Scientist: What is the target?

Colleague: A bacterial protein with an ArsR-type helix-turn-helix domain. The site is mostly helical, combining polar and hydrophobic surfaces. All structures and binding outcomes here are computed, with nothing measured experimentally.

Scientist: The target sequence is: MENEQVQIEEKIDYSSADQERDIETASRSLKAMSHPLRLMILCKLGEGEFSVQDIVDNVGTSQSNISQHLAILRDKGILSARKDANKVFYKVSDFKTLKLIDMMREVFCSKHN

The starting minibinder is: QVKLTKEQQFQFKMLQLMLKYLVEYFKDKKGKSYTAGYREEDGKVIFYIVNSNGKIVAEEELD

Predicted structure:
């Protein structure tokens, strides 16, 4: 019960200006997600962190094409990247963005993939 | 209604549904009333969100 109460009480008191900034940011992010390949990438990622090769292996198109869409998602602030040795790993950039993606995945992403 | 490519049709349908869910999320979780819609302007489709005062708080042009 304490964990649910803590989750429920996350910053429920914020201004109308903050809320309008949040809905504007969310709508911009949803537009960036509105592409077949970017949707497939986001379905793969979820809460995880994956290399470009892992994403290519799951999604099934070229590495060049996947890298282009990953860059778009990163430039829009939806994904973050980190380098580890010779690999680049991607994940969803923050908790607010993850909540938006969870909403999208519930609607569009199949358990089969 | 503007002529849409197949890729634009996908984006249109996805945005229409996702913005509906976004508005419902803000109503259910934040207690705020917003309305999502779209308009045609100069051959372009523009999605928008308005607050309860009728102010546009977000606009996204279809690619």

Each variant is compared with the reference, the best design so far. Take binder mutations methionine 14 to tyrosine, leucine 15 to arginine and leucine 17 to tryptophan. On the target, Met14 touches Met33, Ser34, Met104 and Phe108; Leu15 touches Leu30 and Lys31; Leu17 touches Val107 and Phe108. Does this variant bind more tightly?

Colleague: No, less tightly, by prediction. Tyr14 hydrogen-bonds to target Leu30's backbone but leaves Met104, Arg15 loses Leu30, and Trp17 keeps the old contacts. Arginine beside target Lys31 may be unfavorable, but no mutation is isolated.

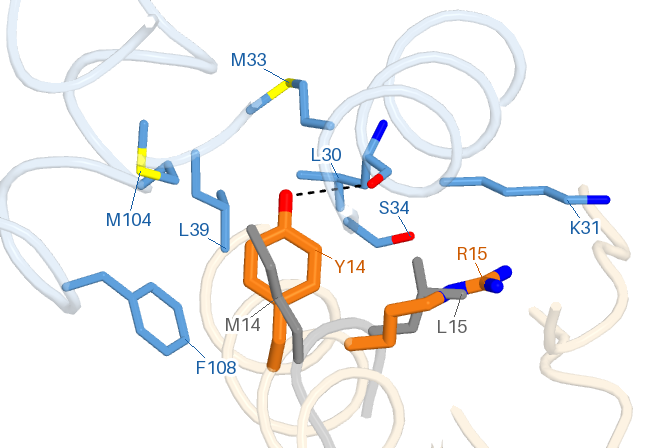
Methionine 14 to tyrosine and leucine 15 to arginine near target Leu30, Lys31 and Met33, with old side chains gray, new ones orange and target residues blue. The close-ups each come from a single predicted structure, whose polar contacts are dashed; only those that persist from model to model count as bonds in the text.

Scientist: Binder Leu19 rests against target Ser27. Does leucine 19 to phenylalanine make a weaker or stronger partner?

Colleague: Much stronger, the predictions suggest, so it becomes the reference. Phe19 keeps Ser27 and reaches target Leu30, probably covering more hydrophobic surface. Binder Gln11 and Tyr25 also gain hydrogen bonds to target Ser34 and Lys99, respectively.

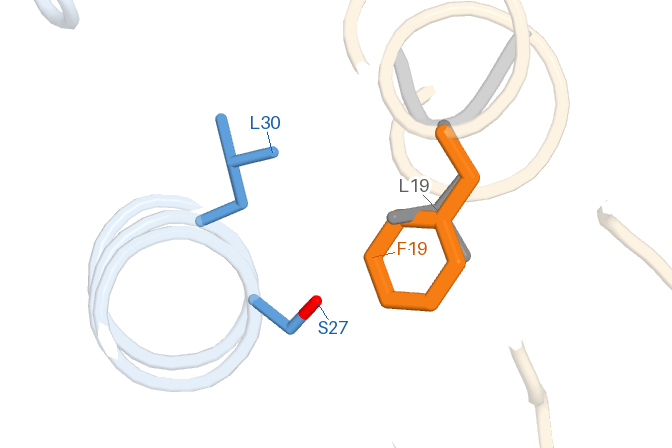
Leucine 19 to phenylalanine beside target Ser27 and Leu30.

Scientist: Binder Met18 sits among target Leu30, Met103, Met104, Val107 and Phe108. Does binding survive methionine 18 to leucine intact?

Colleague: No, it is predicted to weaken. Leu18 loses Met103 and Phe108. A shorter, branched side chain probably fills this hydrophobic patch less well than flexible methionine.

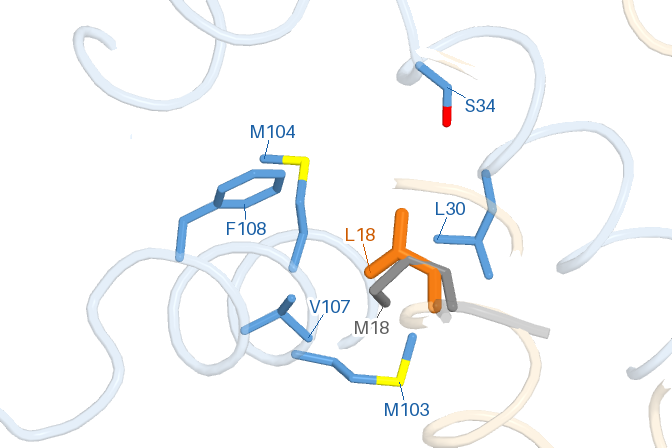
Methionine 18 to leucine among target Leu30, Met103, Met104 and Phe108.

Scientist: Binder Glu61 hydrogen-bonds through its backbone to target Lys31. Is glutamate 61 to tyrosine beneficial?

Colleague: No, it is computed to be inconsequential, so Glu61 stays. Tyrosine makes the same backbone bond, which presumably explains the tolerance.

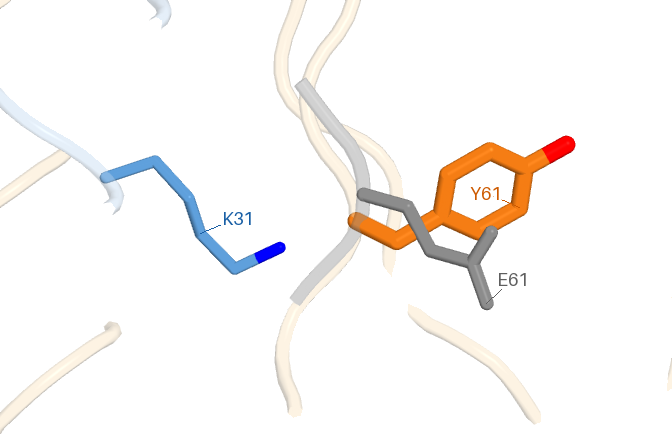
Glutamate 61 to tyrosine beside target Lys31.

Scientist: Binder Phe26 touches target Gln19, Asp22 and Ile23, and its backbone hydrogen-bonds to Gln19. Does phenylalanine 26 to tyrosine tighten binding?

Colleague: No, predicted binding is about as tight, and the reference stands. Tyr26 covers the same residues, though the backbone bond goes, as does binder Tyr25's bond to target Lys99. Retaining the ring may be enough.

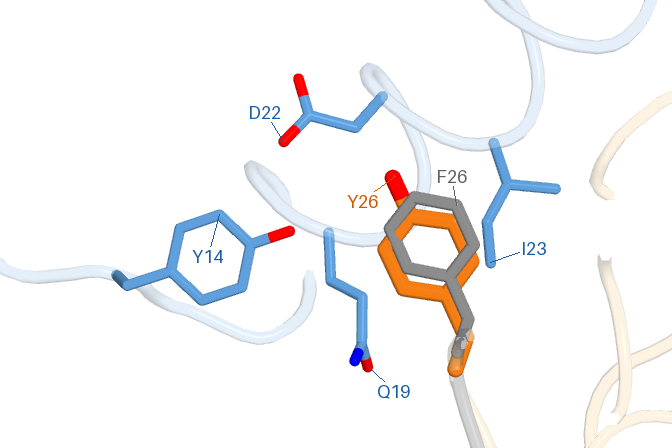
Phenylalanine 26 to tyrosine beside target Gln19, Asp22 and Ile23.

Scientist: Now combine phenylalanine 26 to tyrosine with leucine 17 to tyrosine and aspartate 28 to glutamate. Binder Leu17 touches target Val107 and Phe108, while Asp28 has no steady partner. Weaker or stronger?

Colleague: Weaker, it appears from the predictions. Tyr17 loses Phe108, Tyr26 trades Asp22 for a bond to target Ile23's backbone, and Glu28 finds no steady partner. Binder Lys55's salt bridge to target Glu20 also goes. Since Tyr26 alone is neutral, the other mutations or the combination seem responsible.

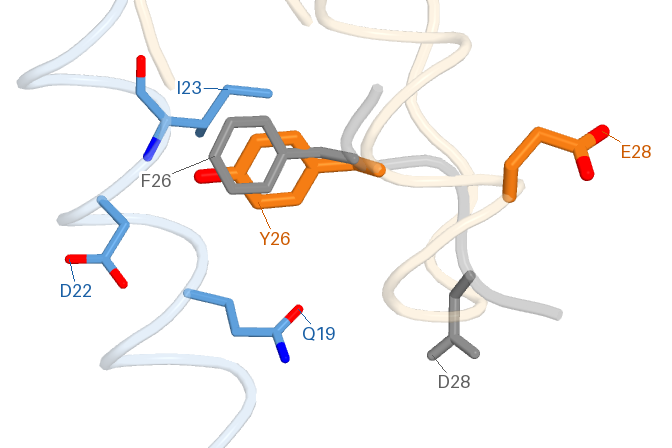
Phenylalanine 26 to tyrosine and aspartate 28 to glutamate, with target Gln19, Asp22 and Ile23.

Scientist: What about aspartate 28 to histidine, lysine 55 to histidine and glutamate 61 to aspartate? Binder Asp28 lacks steady contacts, Lys55 pairs with target Glu20, and Glu61's backbone bonds to target Lys31. Does binding come through intact?

Colleague: No, modelled binding weakens sharply. Neither histidine holds a steady contact, although Asp61 keeps the backbone bond and adds a salt bridge to Lys31. Losing the charge pair with Glu20 is a plausible cost, though it isn't tested alone.

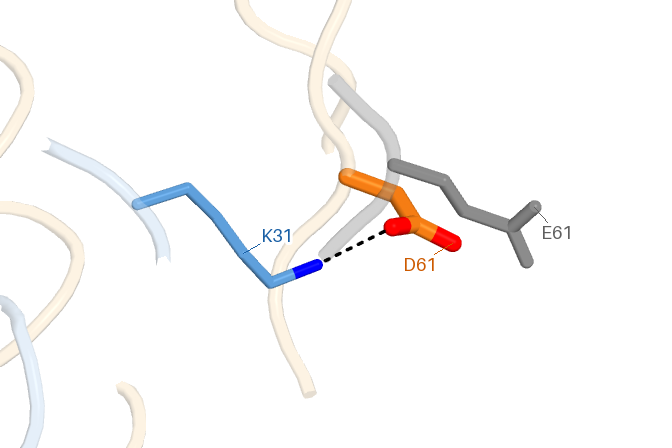
Glutamate 61 to aspartate beside target Lys31.

Scientist: Binder Glu60 lies along target Ser27, Arg28 and Lys31. Does glutamate 60 to aspartate count as beneficial?

Colleague: No, it is predicted to be detrimental. Asp60 forms a salt bridge with Lys31 but loses Ser27 and Arg28. The charge is unchanged, so glutamate's extra reach probably matters.

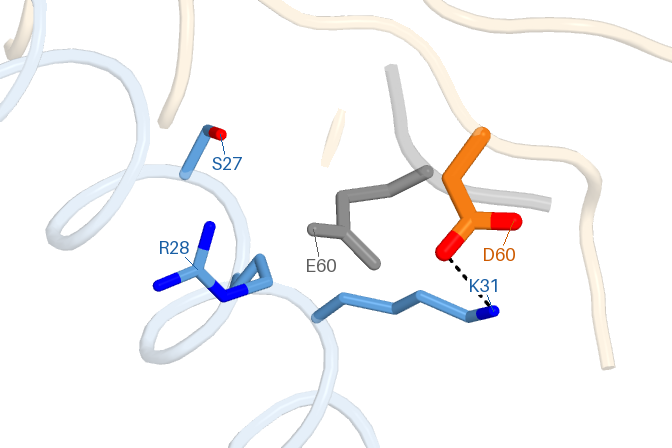
Glutamate 60 to aspartate near target Ser27, Arg28 and Lys31.

Scientist: Binder Leu22 touches target Ala26. Does the leucine 22 to phenylalanine variant hold the target more tightly?

Colleague: No, far less tightly, by prediction. No reliable binding arrangement emerges, so there are no new contacts to read. The ring may be too bulky for the space against the target helix.

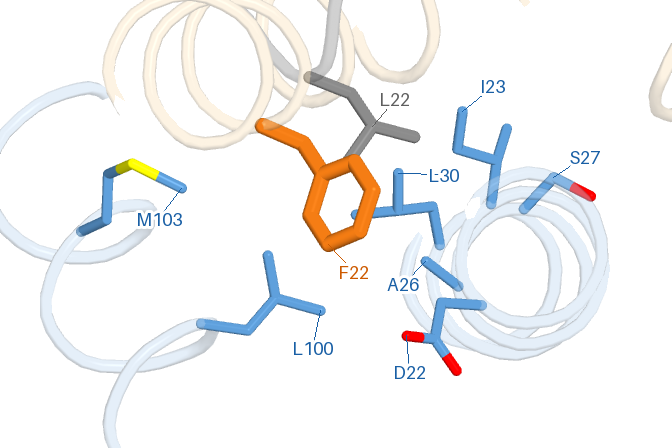
Leucine 22 to phenylalanine near target Ile23, Ala26 and Leu30.

Scientist: Binder Phe10 covers target Ser34, His35, Pro36 and Leu39. Is the phenylalanine 10 to proline variant weaker or stronger?

Colleague: Apparently neither, in the predictions, so Phe10 stays. Pro10 makes no steady contact, but binder Met14 picks up His35, Pro36 and Leu39, which may compensate.

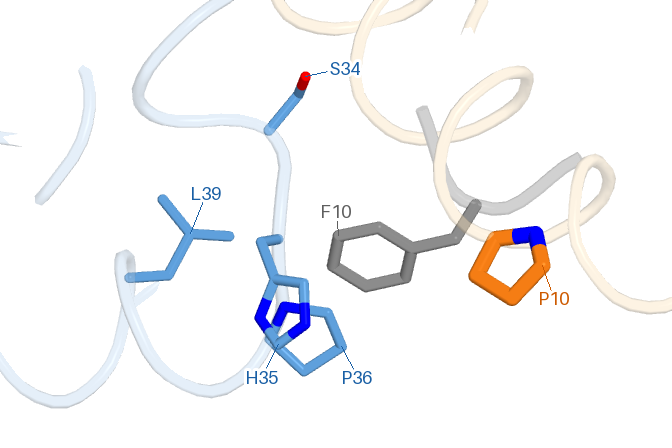
Phenylalanine 10 to proline near target Ser34, His35, Pro36 and Leu39.

Scientist: With Phe10 covering that same patch, does binding survive phenylalanine 10 to tyrosine?

Colleague: Not intact; it is expected to weaken. Tyr10 has no steady contact either, so losing the ring's contacts can't alone explain the difference from proline. Binder Met14 doesn't take over the patch here, which might matter.

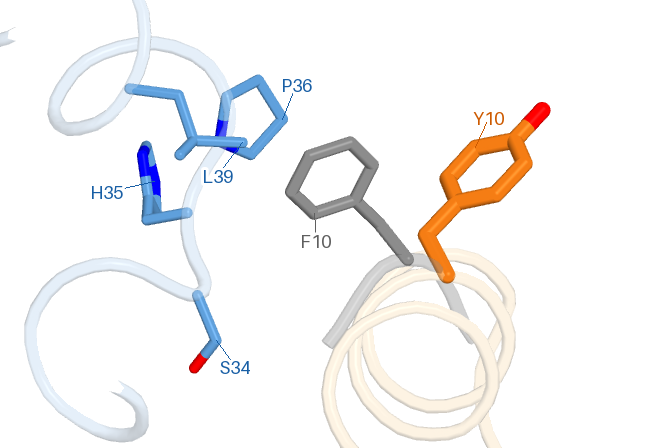
Phenylalanine 10 to tyrosine near target Ser34, His35, Pro36 and Leu39.

Scientist: Binder Gln11 touches and hydrogen-bonds to target Ser34. Is glutamine 11 to serine helpful?

Colleague: No, it is computed to be harmful. Ser11 bonds to Ser34's backbone but no longer nestles against that residue, and binder Phe10 loses Ser34 too. Serine is probably too short to replace glutamine's packing.

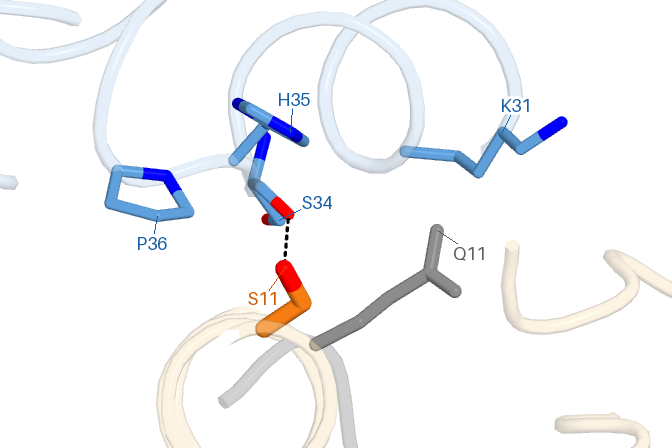
Glutamine 11 to serine near target Ser34, His35 and Pro36.

Scientist: Back to binder Leu22, against target Ala26. Does leucine 22 to tyrosine give tighter binding?

Colleague: No, predicted binding is much looser. Tyr22 touches Ala26 and target Leu100, but the binder shifts, and its Gln11 loses the bond to target Ser34. As with phenylalanine, there seems to be too little room for a ring.

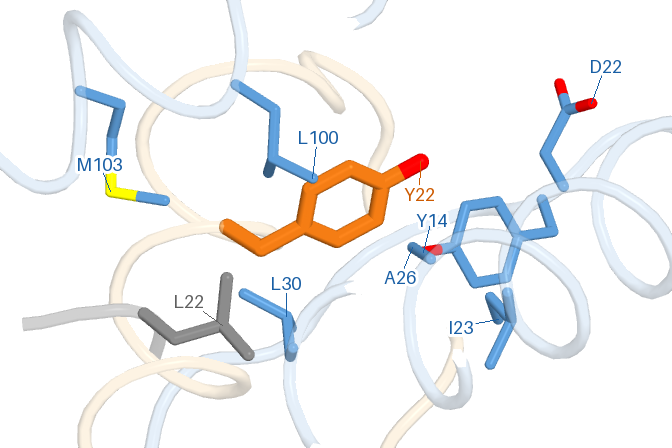
Leucine 22 to tyrosine near target Ala26, Leu30 and Leu100.

Scientist: Consider glutamate 7 to histidine, tyrosine 21 to methionine and phenylalanine 26 to tyrosine. On the target, Glu7 hydrogen-bonds to His35, Tyr21 touches Val107, and Phe26 meets Gln19, Asp22 and Ile23. A weaker or stronger partner?

Colleague: Stronger, the predictions indicate, and this becomes the reference. His7 rests against His35, Met21 reaches target Met103 as well as Val107, and Tyr26 keeps Gln19 and Ile23. Flexible methionine may suit that hydrophobic surface. Tyr26 alone is neutral, but the contributions within this combination can't be separated.

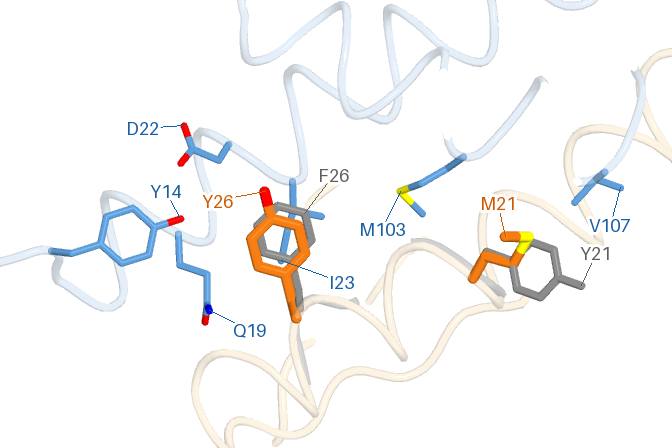
Phenylalanine 26 to tyrosine and tyrosine 21 to methionine, with target Gln19, Ile23, Met103 and Val107.

Scientist: Take methionine 18 to valine, asparagine 51 to histidine and glutamate 60 to tryptophan. On the target, Met18 touches Leu30, Met103, Met104 and Phe108; Asn51 hydrogen-bonds to Glu20; Glu60 lies along Ser27, Arg28 and Lys31, near the like charge of Glu24. Does binding stay intact?

Colleague: No, predicted binding falls steeply, and the binder can't be placed with confidence. Valine may underfill the hydrophobic patch, as leucine seems to, but either accompanying mutation could also be responsible.

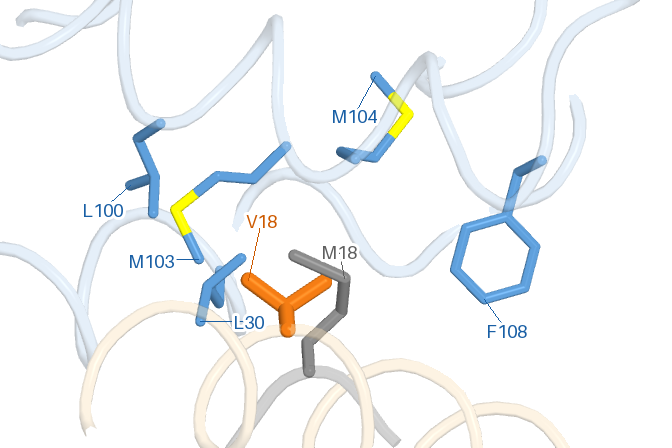
Methionine 18 to valine, overlaid on the reference's pose, among target Leu30, Met103, Met104 and Phe108.

Scientist: And leucine 15 to isoleucine, phenylalanine 19 to aspartate and tyrosine 26 to phenylalanine? On the target, Leu15 touches Leu30, Phe19 touches Ser27 and Leu30, and Tyr26 touches Gln19 and Ile23. Are these beneficial?

Colleague: No, they are predicted to be highly detrimental, again leaving no trustworthy arrangement. I suspect aspartate, which would put a charge against hydrophobic Leu30, though this variant doesn't isolate it.

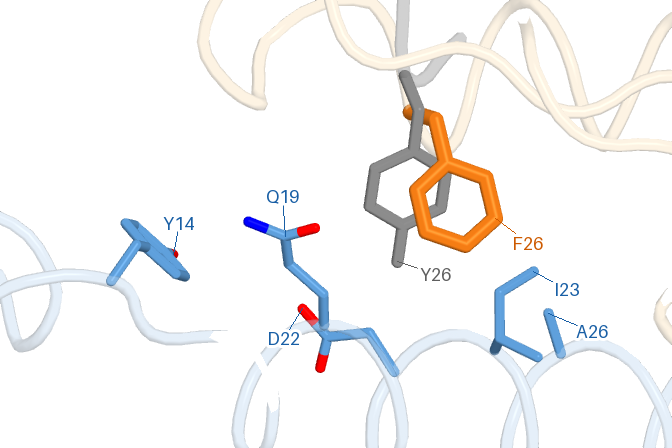
Tyrosine 26 to phenylalanine near target Gln19, Asp22 and Ile23.

Scientist: Consider alanine 58 to glycine, glutamate 60 to methionine and glutamate 61 to phenylalanine. On the target, Ala58 touches Glu24, Glu60 spans Ser27, Arg28 and Lys31, and Glu61's backbone bonds to Lys31. Does this variant bind more tightly?

Colleague: No, much less tightly, as modelled. Gly58 only grazes Ser27, Met60 loses Arg28, and Phe61 keeps the backbone bond. Removing acids near the target's basic residues may hurt, and glycine may loosen the binder's strand. Tyrosine's neutrality at 61 makes that position a less likely cause.

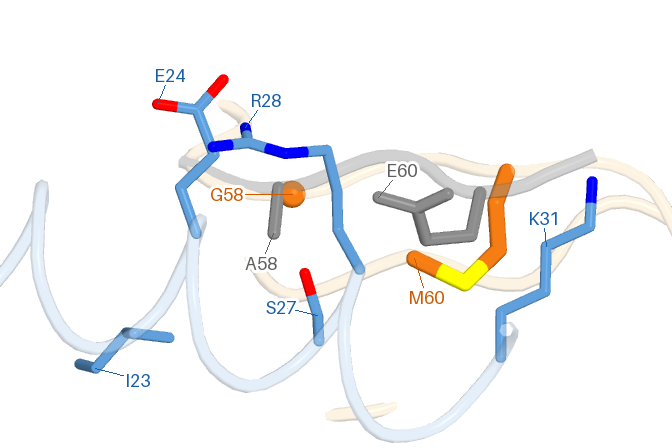
Glutamate 60 to methionine and alanine 58 to glycine near target Glu24, Ser27, Arg28 and Lys31.

Scientist: Which design is best overall?

Colleague: The one combining leucine 19 to phenylalanine with glutamate 7 to histidine, tyrosine 21 to methionine and phenylalanine 26 to tyrosine. Its predicted binding is far better than the start's, with a confidently modelled interface.

Its sequence is: QVKLTKHQQFQFKMLQLMFKMLVEYYKDKKGKSYTAGYREEDGKVIFYIVNSNGKIVAEEELD

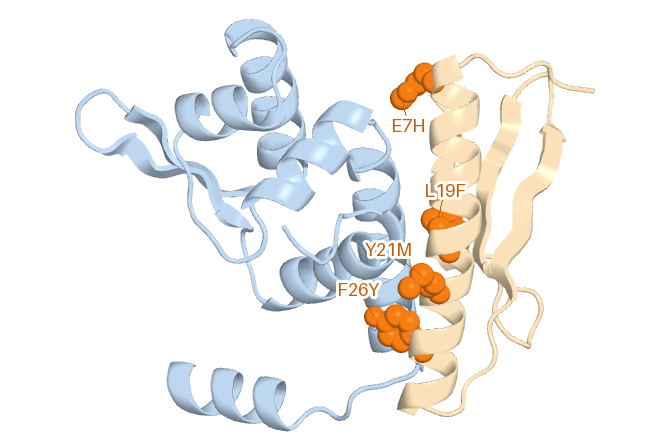
The final complex, with the target pale blue, the binder pale orange and side chains that differ from the start as orange spheres.

Scientist: So what does this target want from a binder?

Colleague: The predictions favor a hydrophobic helix face against target Leu30, Met103, Met104, Val107 and Phe108. On the binder, that means phenylalanine at 19, methionine at 18 and compact leucine at 22. Met14, Leu15, Leu17 and Met21 complete the face, though they are only tested in combinations. Position 26 accepts phenylalanine or tyrosine.

Around that face, they favor long polar side chains: binder Gln11 against target Ser34, binder Glu60 along target Ser27, Arg28 and Lys31, and probably binder Lys55 opposite target Glu20. Binder position 61 works through its backbone and tolerates tyrosine.

They argue against rings at binder position 22, tyrosine at 10, shorter side chains at 11, 18 or 60, and probably a charge at 19. A new salt bridge need not improve predicted binding when packing is lost with it.